Substitutions in a minibinder against a bacterial DNA repair methyltransferase

The target is a bacterial methylated-DNA--[protein]-cysteine S-methyltransferase.

Target sequence: MPDRFRGDKVTYEISDCILGKVLVAQTSTGLCTVLFGDSEQELVDELRSRSAGAELQAGQTGSGPTGSGQTATASVVQLIRKPNEAVRVPLDIRGTEFQQKVWQQLRVIPCGSTMGYSQVAVAIGHPTAARAVAGACAANPIAVVIPCHRVIAADGGLGGYRWGIKRKLRLLQSEQSV

Starting minibinder: QFTKRIYRELLRLFKRLLNSDDDEEMRRIIREAIEILREYAKRQGGKKKINVRTVIRYMYKLLEQEEKQ

Predicted complex (target, then binder):
């Protein structure tokens, strides 16, 4: 389907973090995209493909009106570094009804915990949909904030990760005390 | 405590894991480490839940111990 972001202005910013480069993008409603990659061009290309119909603008993401002056980009980078701290960022989550059910369930998986794909399927009322859940995880538009890295394979193994399982491993490691 | 054989085998896997950039190789190494840990736990009579989080915990523990030597 074309133009999920028709008429939207999407402002994006690219920053460095412990996982390489991170792109953080927002609409007037809120944070809509977080992506990892190895180059700015790779990240912008991926953003363009995900935000059909949008007007993309490079620039600083919104500075919160808080006393800290923390931008959406800074909030995401901080969440990667300190995943057990609550950071409230308005979100603009776009996807199919099924995808949004999956992503909402992922958001309640606590830092330091994991769920299997089939456990997520059961939790959202679609107990036979584990493979579709994995597809929705791969389609996650907002890395880390929607913690798809916390979903693991049924055999206890790592499973997949849209941005490479080395990044998934590092995220899971940072979430363990000690 | 792991036996010397298990310690050496896990350490070899973890060094390979740290040096890998291939997702399929990394998944294979993690699965292999899980299997080793599950066999060890079975022999010790434990019924611990062993998954990738267990592997991550032991990986950093063992690598730190190896650096102290």
């Amino acid at each position: 389907m074309p133009d999920r972001f028709r008429g939207d202005k999407v402002t994006y910013e690219i920053s460095d973090c412990i996982l390489g480069k991170v792109l953080v993008a927002q609409t007037s409603t809120g944070l809509c995209t977080v992506l990892f990659g190895d180059s700015e061009q790779e990240l912008v290309d991926e953003l363009r493909s995900r935000s059909a119909g949008a007007e993309l603008q490079a620039g600083q993401t919104g500075s919160g009106p808080t006393g800290s002056g923390q931008t959406a980009t800074a909030s995401v980078v901080q969440l990667i570094r300190k995943p057990n701290e609550a950071v409230r960022v308005p979100l603009d989550i776009r996807g199919t009804e099924f995808q949004q059910k999956v992503w909402q369930q992922l958001r309640v998986i606590p830092c330091g915990s994991t769920m299997g794909y089939s456990q997520v399927a059961v939790a959202i009322g679609h107990p036979t949909a584990a493979r579709a859940v994995a597809g929705a995880c791969a389609a996650n538009p907002i890395a880390v904030v929607i913690p798809c890295h916390r979903v693991i394979a049924a055999d206890g193994g790592l499973g997949g990760y849209r941005w490479g399982i080395k990044r998934k491993l590092r995220l899971l490691q940072s979430e363990q005390s000690v | 405590q792991f036996t010397k054989r298990i310690y050496r085998e896990l350490l070899r896997l973890f060094k390979r894991l740290l040096n890998s950039d291939d997702d399929e190789e990394m998944r294979r190494i993690i699965r292999e480490a899980i299997e080793i840990l599950r066999e060890y736990a079975k022999r010790q009579g434990g019924k611990k839940k062993i998954n990738v989080r267990t592997v991550i915990r032991y990986m950093y523990k063992l690598l730190e111990q190896e650096e102290k030597q």

All structures and binding outcomes here are computed predictions, and none has been measured in an experiment.

The binder's Ile56, in helix 3, rests against the target's Leu169, Leu172, Gln173 and Gln176. Is Ile56Ala predicted to strengthen or weaken binding?

Result: Predicted to strengthen it, so this variant becomes the incumbent, the design to beat. Alanine keeps all those neighbours but Gln176. Elsewhere, the binder's Ile30 reaches the target's Leu169 and its Arg53 reaches Gly112 and Leu172, while Asp21, Asp23 and Arg31 lose polar links. A smaller side chain probably lets the helices sit closer.

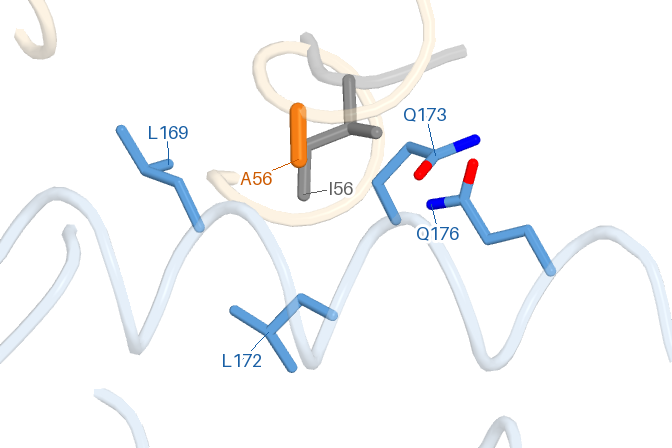
Ile56Ala beside the target's Leu169, Leu172, Gln173 and Gln176, with the old side chain gray, the new one orange and target residues blue. These views use one predicted model apiece and draw its polar contacts as dashes; the text counts only contacts that most of the models share.

Ser20, in a binder loop, hydrogen-bonds through its backbone to the target's Lys166. What does Ser20Asp do to predicted affinity?

Result: It lowers it sharply. The backbone bond survives, and the binder's Asp21 even regains a salt bridge to Lys166, so the contacts do not explain the loss. Serine may help shape the loop.

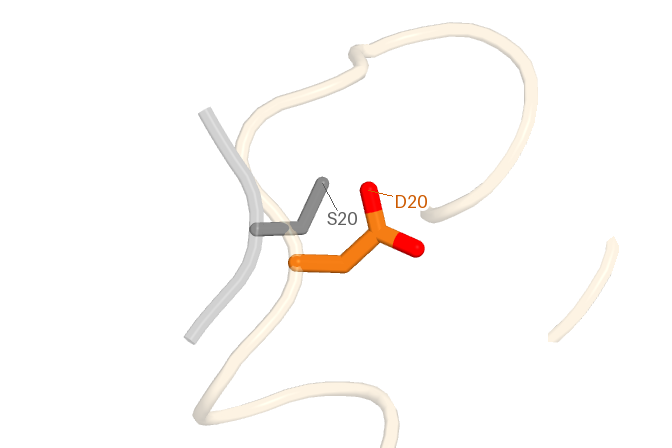
Ser20Asp, with no target residue near enough to draw.

Arg53, in binder helix 3, touches the target's Gly112, Thr114, Leu172 and Gln176, hydrogen-bonding to Gly112's backbone and, through its own backbone, to Gln176. How does Arg53Leu look for binding?

Result: Very poor; predicted binding deteriorates greatly. Leucine touches only Thr114 and Gln176, without the hydrogen bonds. A bulky, branched, oily group may fit badly in these largely polar surroundings.

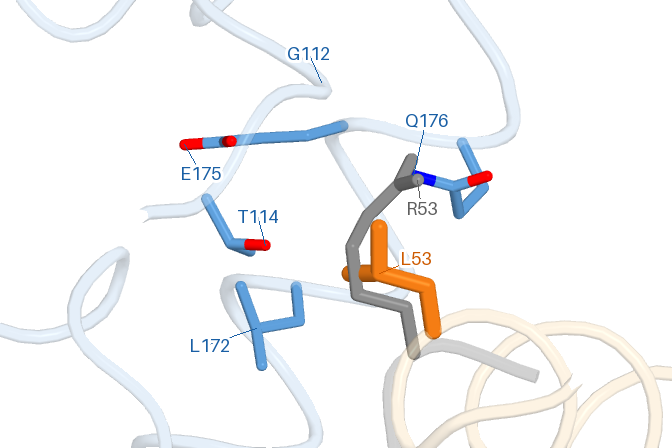
Arg53Leu with the target's Gly112, Thr114, Leu172, Glu175 and Gln176.

Ile30, in binder helix 2, lies against the target's Leu158 and Leu169. Is Ile30Arg expected to strengthen or weaken binding?

Result: Expected to weaken it greatly. The variant cannot be placed on the target with confidence, so its contacts are unknown. A long, charged side chain is probably hard to accommodate between leucines.

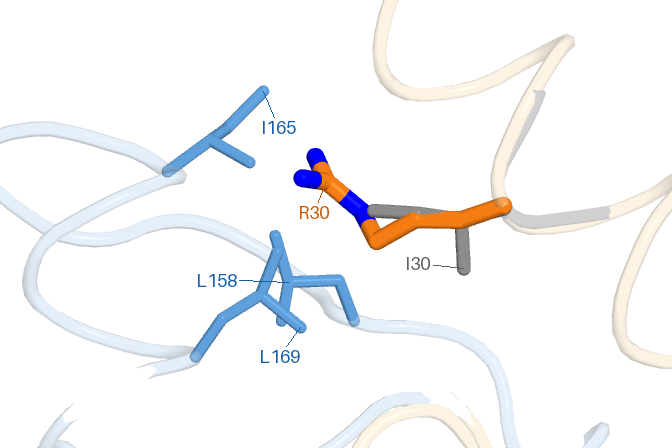
Ile30Arg laid onto the incumbent's pose, with the target's Leu158, Ile165 and Leu169.

Return to the binder's Arg53, which reaches from the target's Gly112 and Thr114 to Leu172 and Gln176. What does Arg53Lys do to computed affinity?

Result: It leaves it about unchanged, and arginine stays. Lysine preserves the hydrogen bonds to Gly112 and Gln176 and still touches Thr114, though not Leu172. Another flexible, positive side chain seems an adequate stand-in.

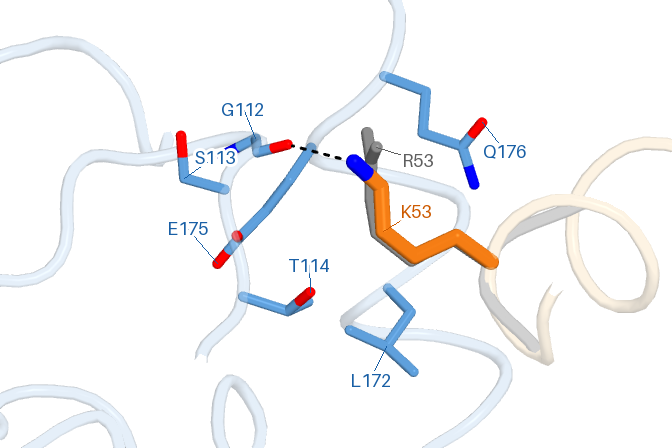
Arg53Lys among the target's Gly112, Ser113, Thr114, Leu172, Glu175 and Gln176.

Val52, in binder helix 3, nestles against the target's Ile152, Gly157 and Leu158 and shares a backbone hydrogen bond with Gly156. How does Val52Ile look?

Result: Unremarkable, with predicted binding about the same, so valine remains. Isoleucine additionally reaches the target's Leu169 and Leu172, but the binder's Ile30 and Arg53, respectively, lose those leucines. The extra carbon may merely redistribute the packing.

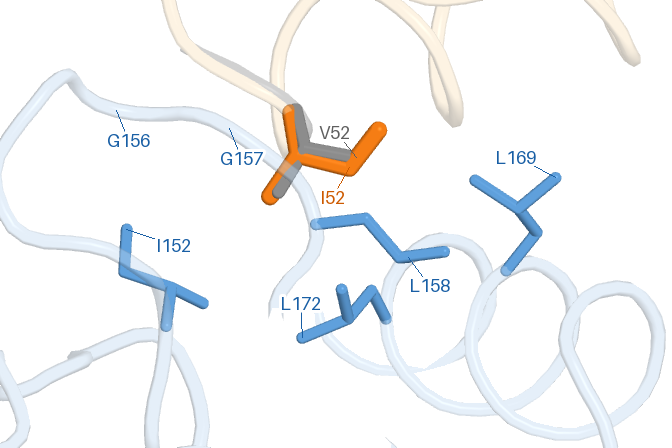
Val52Ile with the target's Ile152, Gly156, Gly157, Leu158, Leu169 and Leu172.

Farther along binder helix 3, Tyr60 lies across the target's Leu169, Arg170 and Gln173. Is Tyr60Glu predicted to strengthen or weaken binding?

Result: Predicted to weaken it. Glutamate only grazes Gln173, Gln176 and Ser177, and the binder's Ile30 and Ala56 come away from Leu169. Salt bridges return at the binder's Asp21 and Arg31, but apparently cannot replace the cover of an aromatic ring.

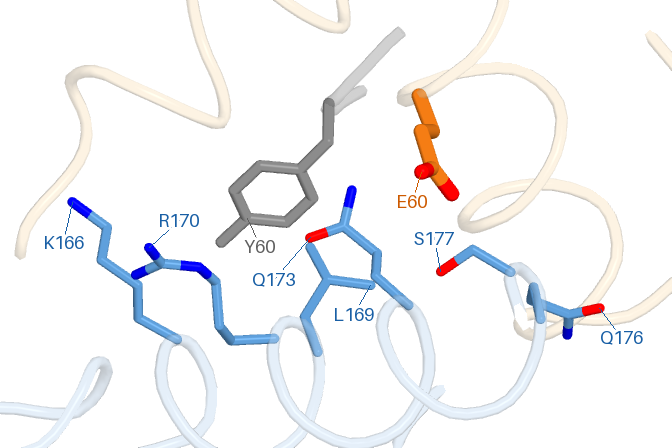
Tyr60Glu near the target's Lys166, Leu169, Arg170, Gln173, Gln176 and Ser177.

Leu17, in binder helix 1, also meets the target's Leu169. What does Leu17Glu do to modelled affinity?

Result: It lowers it substantially. Glutamate still touches Leu169, and adds a salt bridge to Arg170 and a backbone hydrogen bond to Lys166. However, the binder's Ala56 loses Leu169, and Arg53 loses Leu172 and its bond to Gln176. Placing charge against a hydrophobic patch likely costs more than the salt bridge repays.

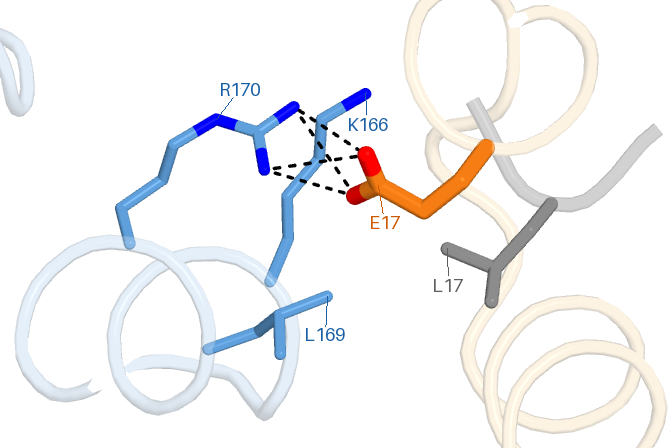
Leu17Glu with the target's Lys166, Leu169 and Arg170.

The incumbent's Ala56 faces the target's Leu169, Leu172 and Gln173. How does Ala56Met look for binding?

Result: Very poor; predicted binding falls steeply. Methionine trades Leu172 for Gln176, and the binder's Arg53, Arg57 and Tyr60 lose contacts with the same target helix. The starting design's polar links at Asp21, Asp23 and Arg31 reappear, suggesting that bulk here props the binder away, as isoleucine may have done.

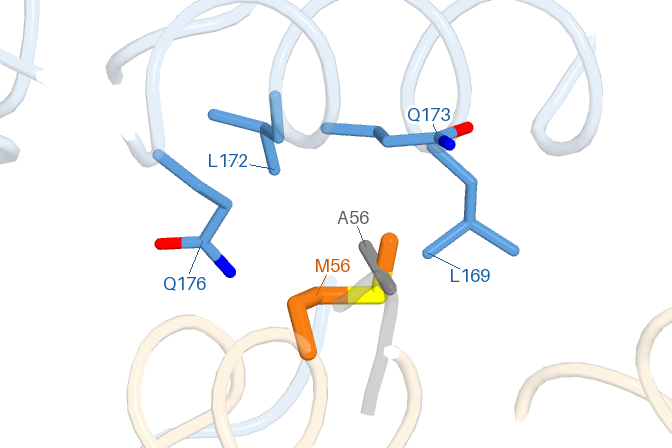
Ala56Met against the target's Leu169, Leu172, Gln173 and Gln176.

Arg27, in binder helix 2, leans on the target's Ile165 and hydrogen-bonds to the backbone of Gly159. Is Arg27Glu expected to strengthen or weaken binding?

Result: Expected to weaken it. Glutamate keeps Ile165 but loses Gly159, and a salt bridge regained between the binder's Arg31 and the target's Asp155 does not compensate. The missing bond is a plausible cause, since a carboxylate cannot donate to a backbone carbonyl.

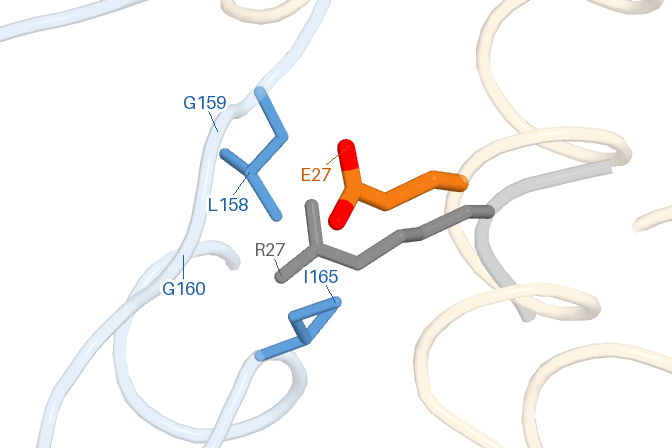
Arg27Glu with the target's Leu158, Gly159, Gly160 and Ile165.

Consider again the binder's Ile30, between the target's Leu158 and Leu169. What does Ile30Ala do to predicted affinity?

Result: It leaves it much the same, and isoleucine is kept. Alanine touches Leu158 alone. This site seems to tolerate a smaller nonpolar residue far better than a long, charged one.

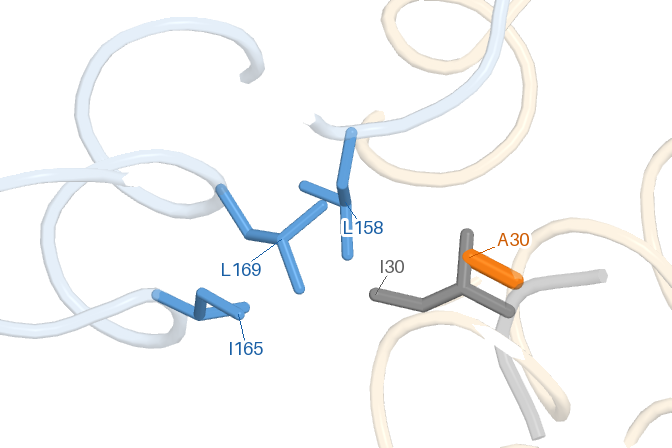
Ile30Ala with the target's Leu158, Ile165 and Leu169.

Arg57, within binder helix 3, touches the target's Gln176. How does Arg57Pro look?

Result: Poor; computed binding deteriorates. Proline still meets Gln176 and the binder's Val52 picks up Leu172, but Arg53 loses that leucine and Ala56 loses Leu169. Lacking a backbone amide hydrogen, proline probably distorts the helix.

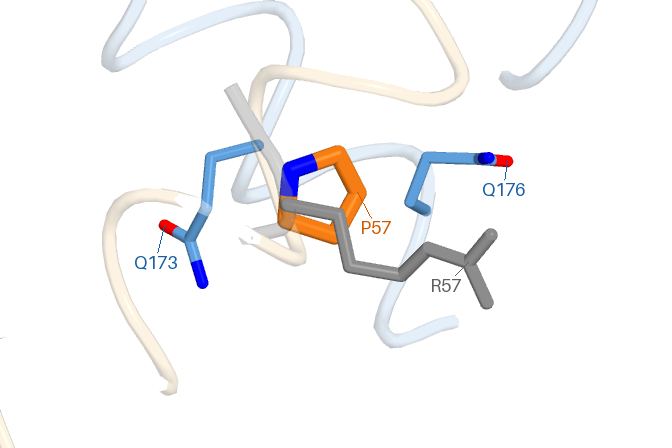
Arg57Pro beside the target's Gln173 and Gln176.

Starting from that same arginine against the target's Gln176, is Arg57Lys predicted to strengthen or weaken binding?

Result: Neither; predicted binding stays about level, and the incumbent stands. Lysine keeps the Gln176 contact and suits a helix, which may be all this position requires.

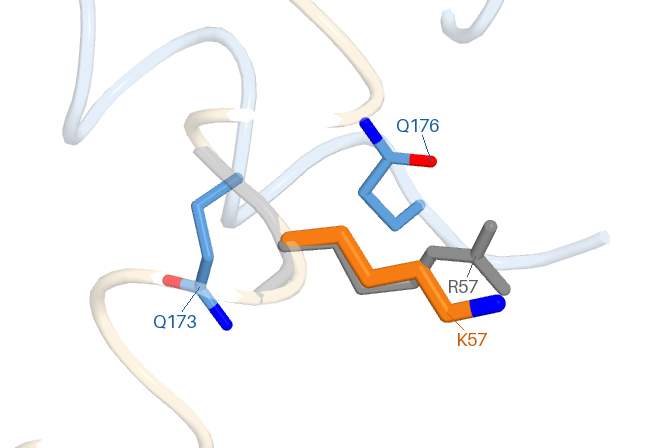
Arg57Lys beside the target's Gln173 and Gln176.

The binder's Ile30 still spans the target's Leu158 and Leu169. What does Ile30Val do to expected affinity?

Result: It makes little difference, so isoleucine stays. Valine holds Leu158 and lets go of Leu169, while the binder's Val52 gains Leu172. As with alanine, reaching Leu169 from here appears dispensable.

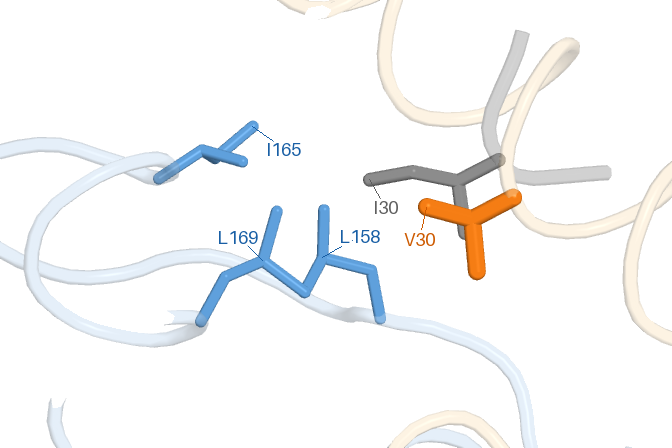
Ile30Val with the target's Leu158, Ile165 and Leu169.

Back in the binder's loop, Ser20 has its backbone bond to the target's Lys166. How does Ser20Ala look for binding?

Result: Very poor; modelled binding drops a long way. Again the bond persists, and the contacts offer no explanation. Since both charged aspartate and small, neutral alanine fare badly, serine's hydroxyl may matter to the binder's own conformation.

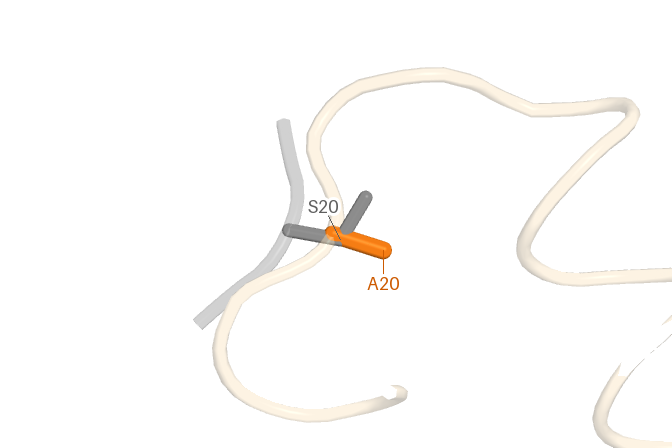
Ser20Ala, with no target residue within drawing range.

The binder's Arg27 rests on the target's Ile165 and bonds to Gly159. Is Arg27Lys predicted to strengthen or weaken binding?

Result: Predicted to weaken it. Like glutamate, lysine keeps Ile165 and loses the Gly159 bond, and in both variants the binder's Arg53 leaves Leu172. Positive charge alone seems insufficient; arginine's reach and hydrogen-bonding geometry probably count.

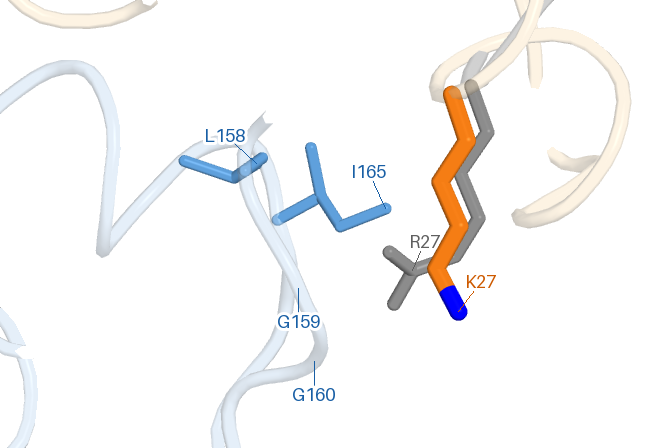
Arg27Lys with the target's Leu158, Gly159, Gly160 and Ile165.

The binder's Arg53 hydrogen-bonds to the target's Gly112 and Gln176 and touches Thr114 and Leu172. What does Arg53Ala do to predicted affinity?

Result: It raises it, and this variant becomes the incumbent. Alanine only touches Gln176, so the contacts do not explain the gain. Perhaps it steadies the helix and avoids the cost of immobilizing a long side chain, without bringing leucine's awkward bulk.

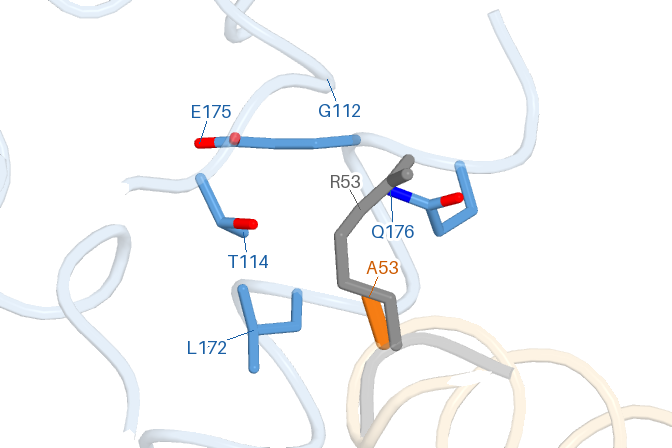
Arg53Ala with the target's Gly112, Thr114, Leu172, Glu175 and Gln176.

In this new incumbent, Val52 sits against the target's Ile152, Gly157 and Leu158, its backbone bonded to Gly156. How does Val52Ala look?

Result: Unremarkable; predicted binding is about unchanged, and valine is retained. Alanine keeps Leu158 and the backbone bond, although the binder's Arg27 loses Gly159 and Ala53 loses Gln176. With valine, isoleucine and alanine all tolerated, the backbone pairing may matter more than side-chain size.

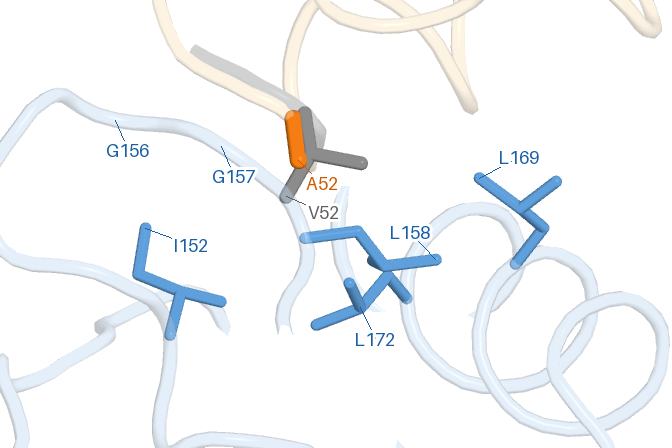
Val52Ala with the target's Ile152, Gly156, Gly157, Leu158, Leu169 and Leu172.

The best design overall is Arg53Ala/Ile56Ala, which has a confidently modelled interface and is predicted to bind better than the starting design.

Final minibinder: QFTKRIYRELLRLFKRLLNSDDDEEMRRIIREAIEILREYAKRQGGKKKINVATVARYMYKLLEQEEKQ

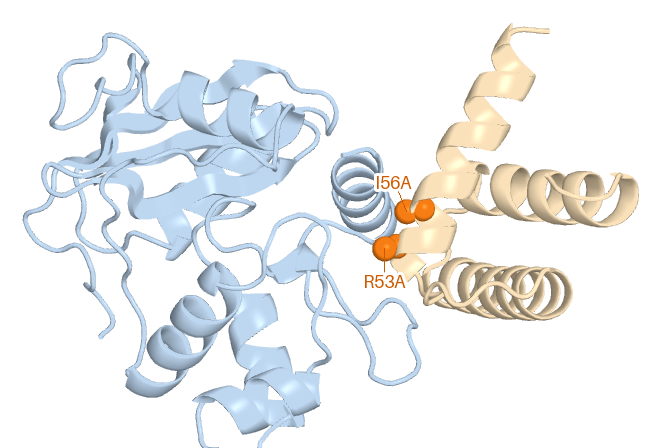
The final complex, with the target pale blue, the binder pale orange and the side chains that differ from the start as orange spheres.

What, then, does this target want? The predictions favor nonpolar cover around its Leu158, Ile165, Leu169 and Leu172, supplied by the binder's Leu17, Met26, Ile30, Val52 and Ala56, with Tyr60's ring against the target's Arg170 and Gln173. They favor alanine at binder positions 53 and 56, facing the target's helix, while positions 30 and 52 accept alanine, valine or isoleucine, and 57 takes arginine or lysine.

Along the target's loop, the preferred design keeps Arg27 bonded to Gly159 and Val52's backbone paired with Gly156. Its Arg38 also bonds to the target's Asp155, though neither Arg38 nor Met26 is tested. Ser20 is best kept, for reasons the contacts leave open.

The predictions disfavor bulk at binder position 56, leucine at 53, proline at 57, glutamate at 17 or 60, arginine at 30, and either lysine or glutamate at 27. Added salt bridges repeatedly accompany weaker predicted binding, so a close fit appears a better guide here than a longer list of contacts.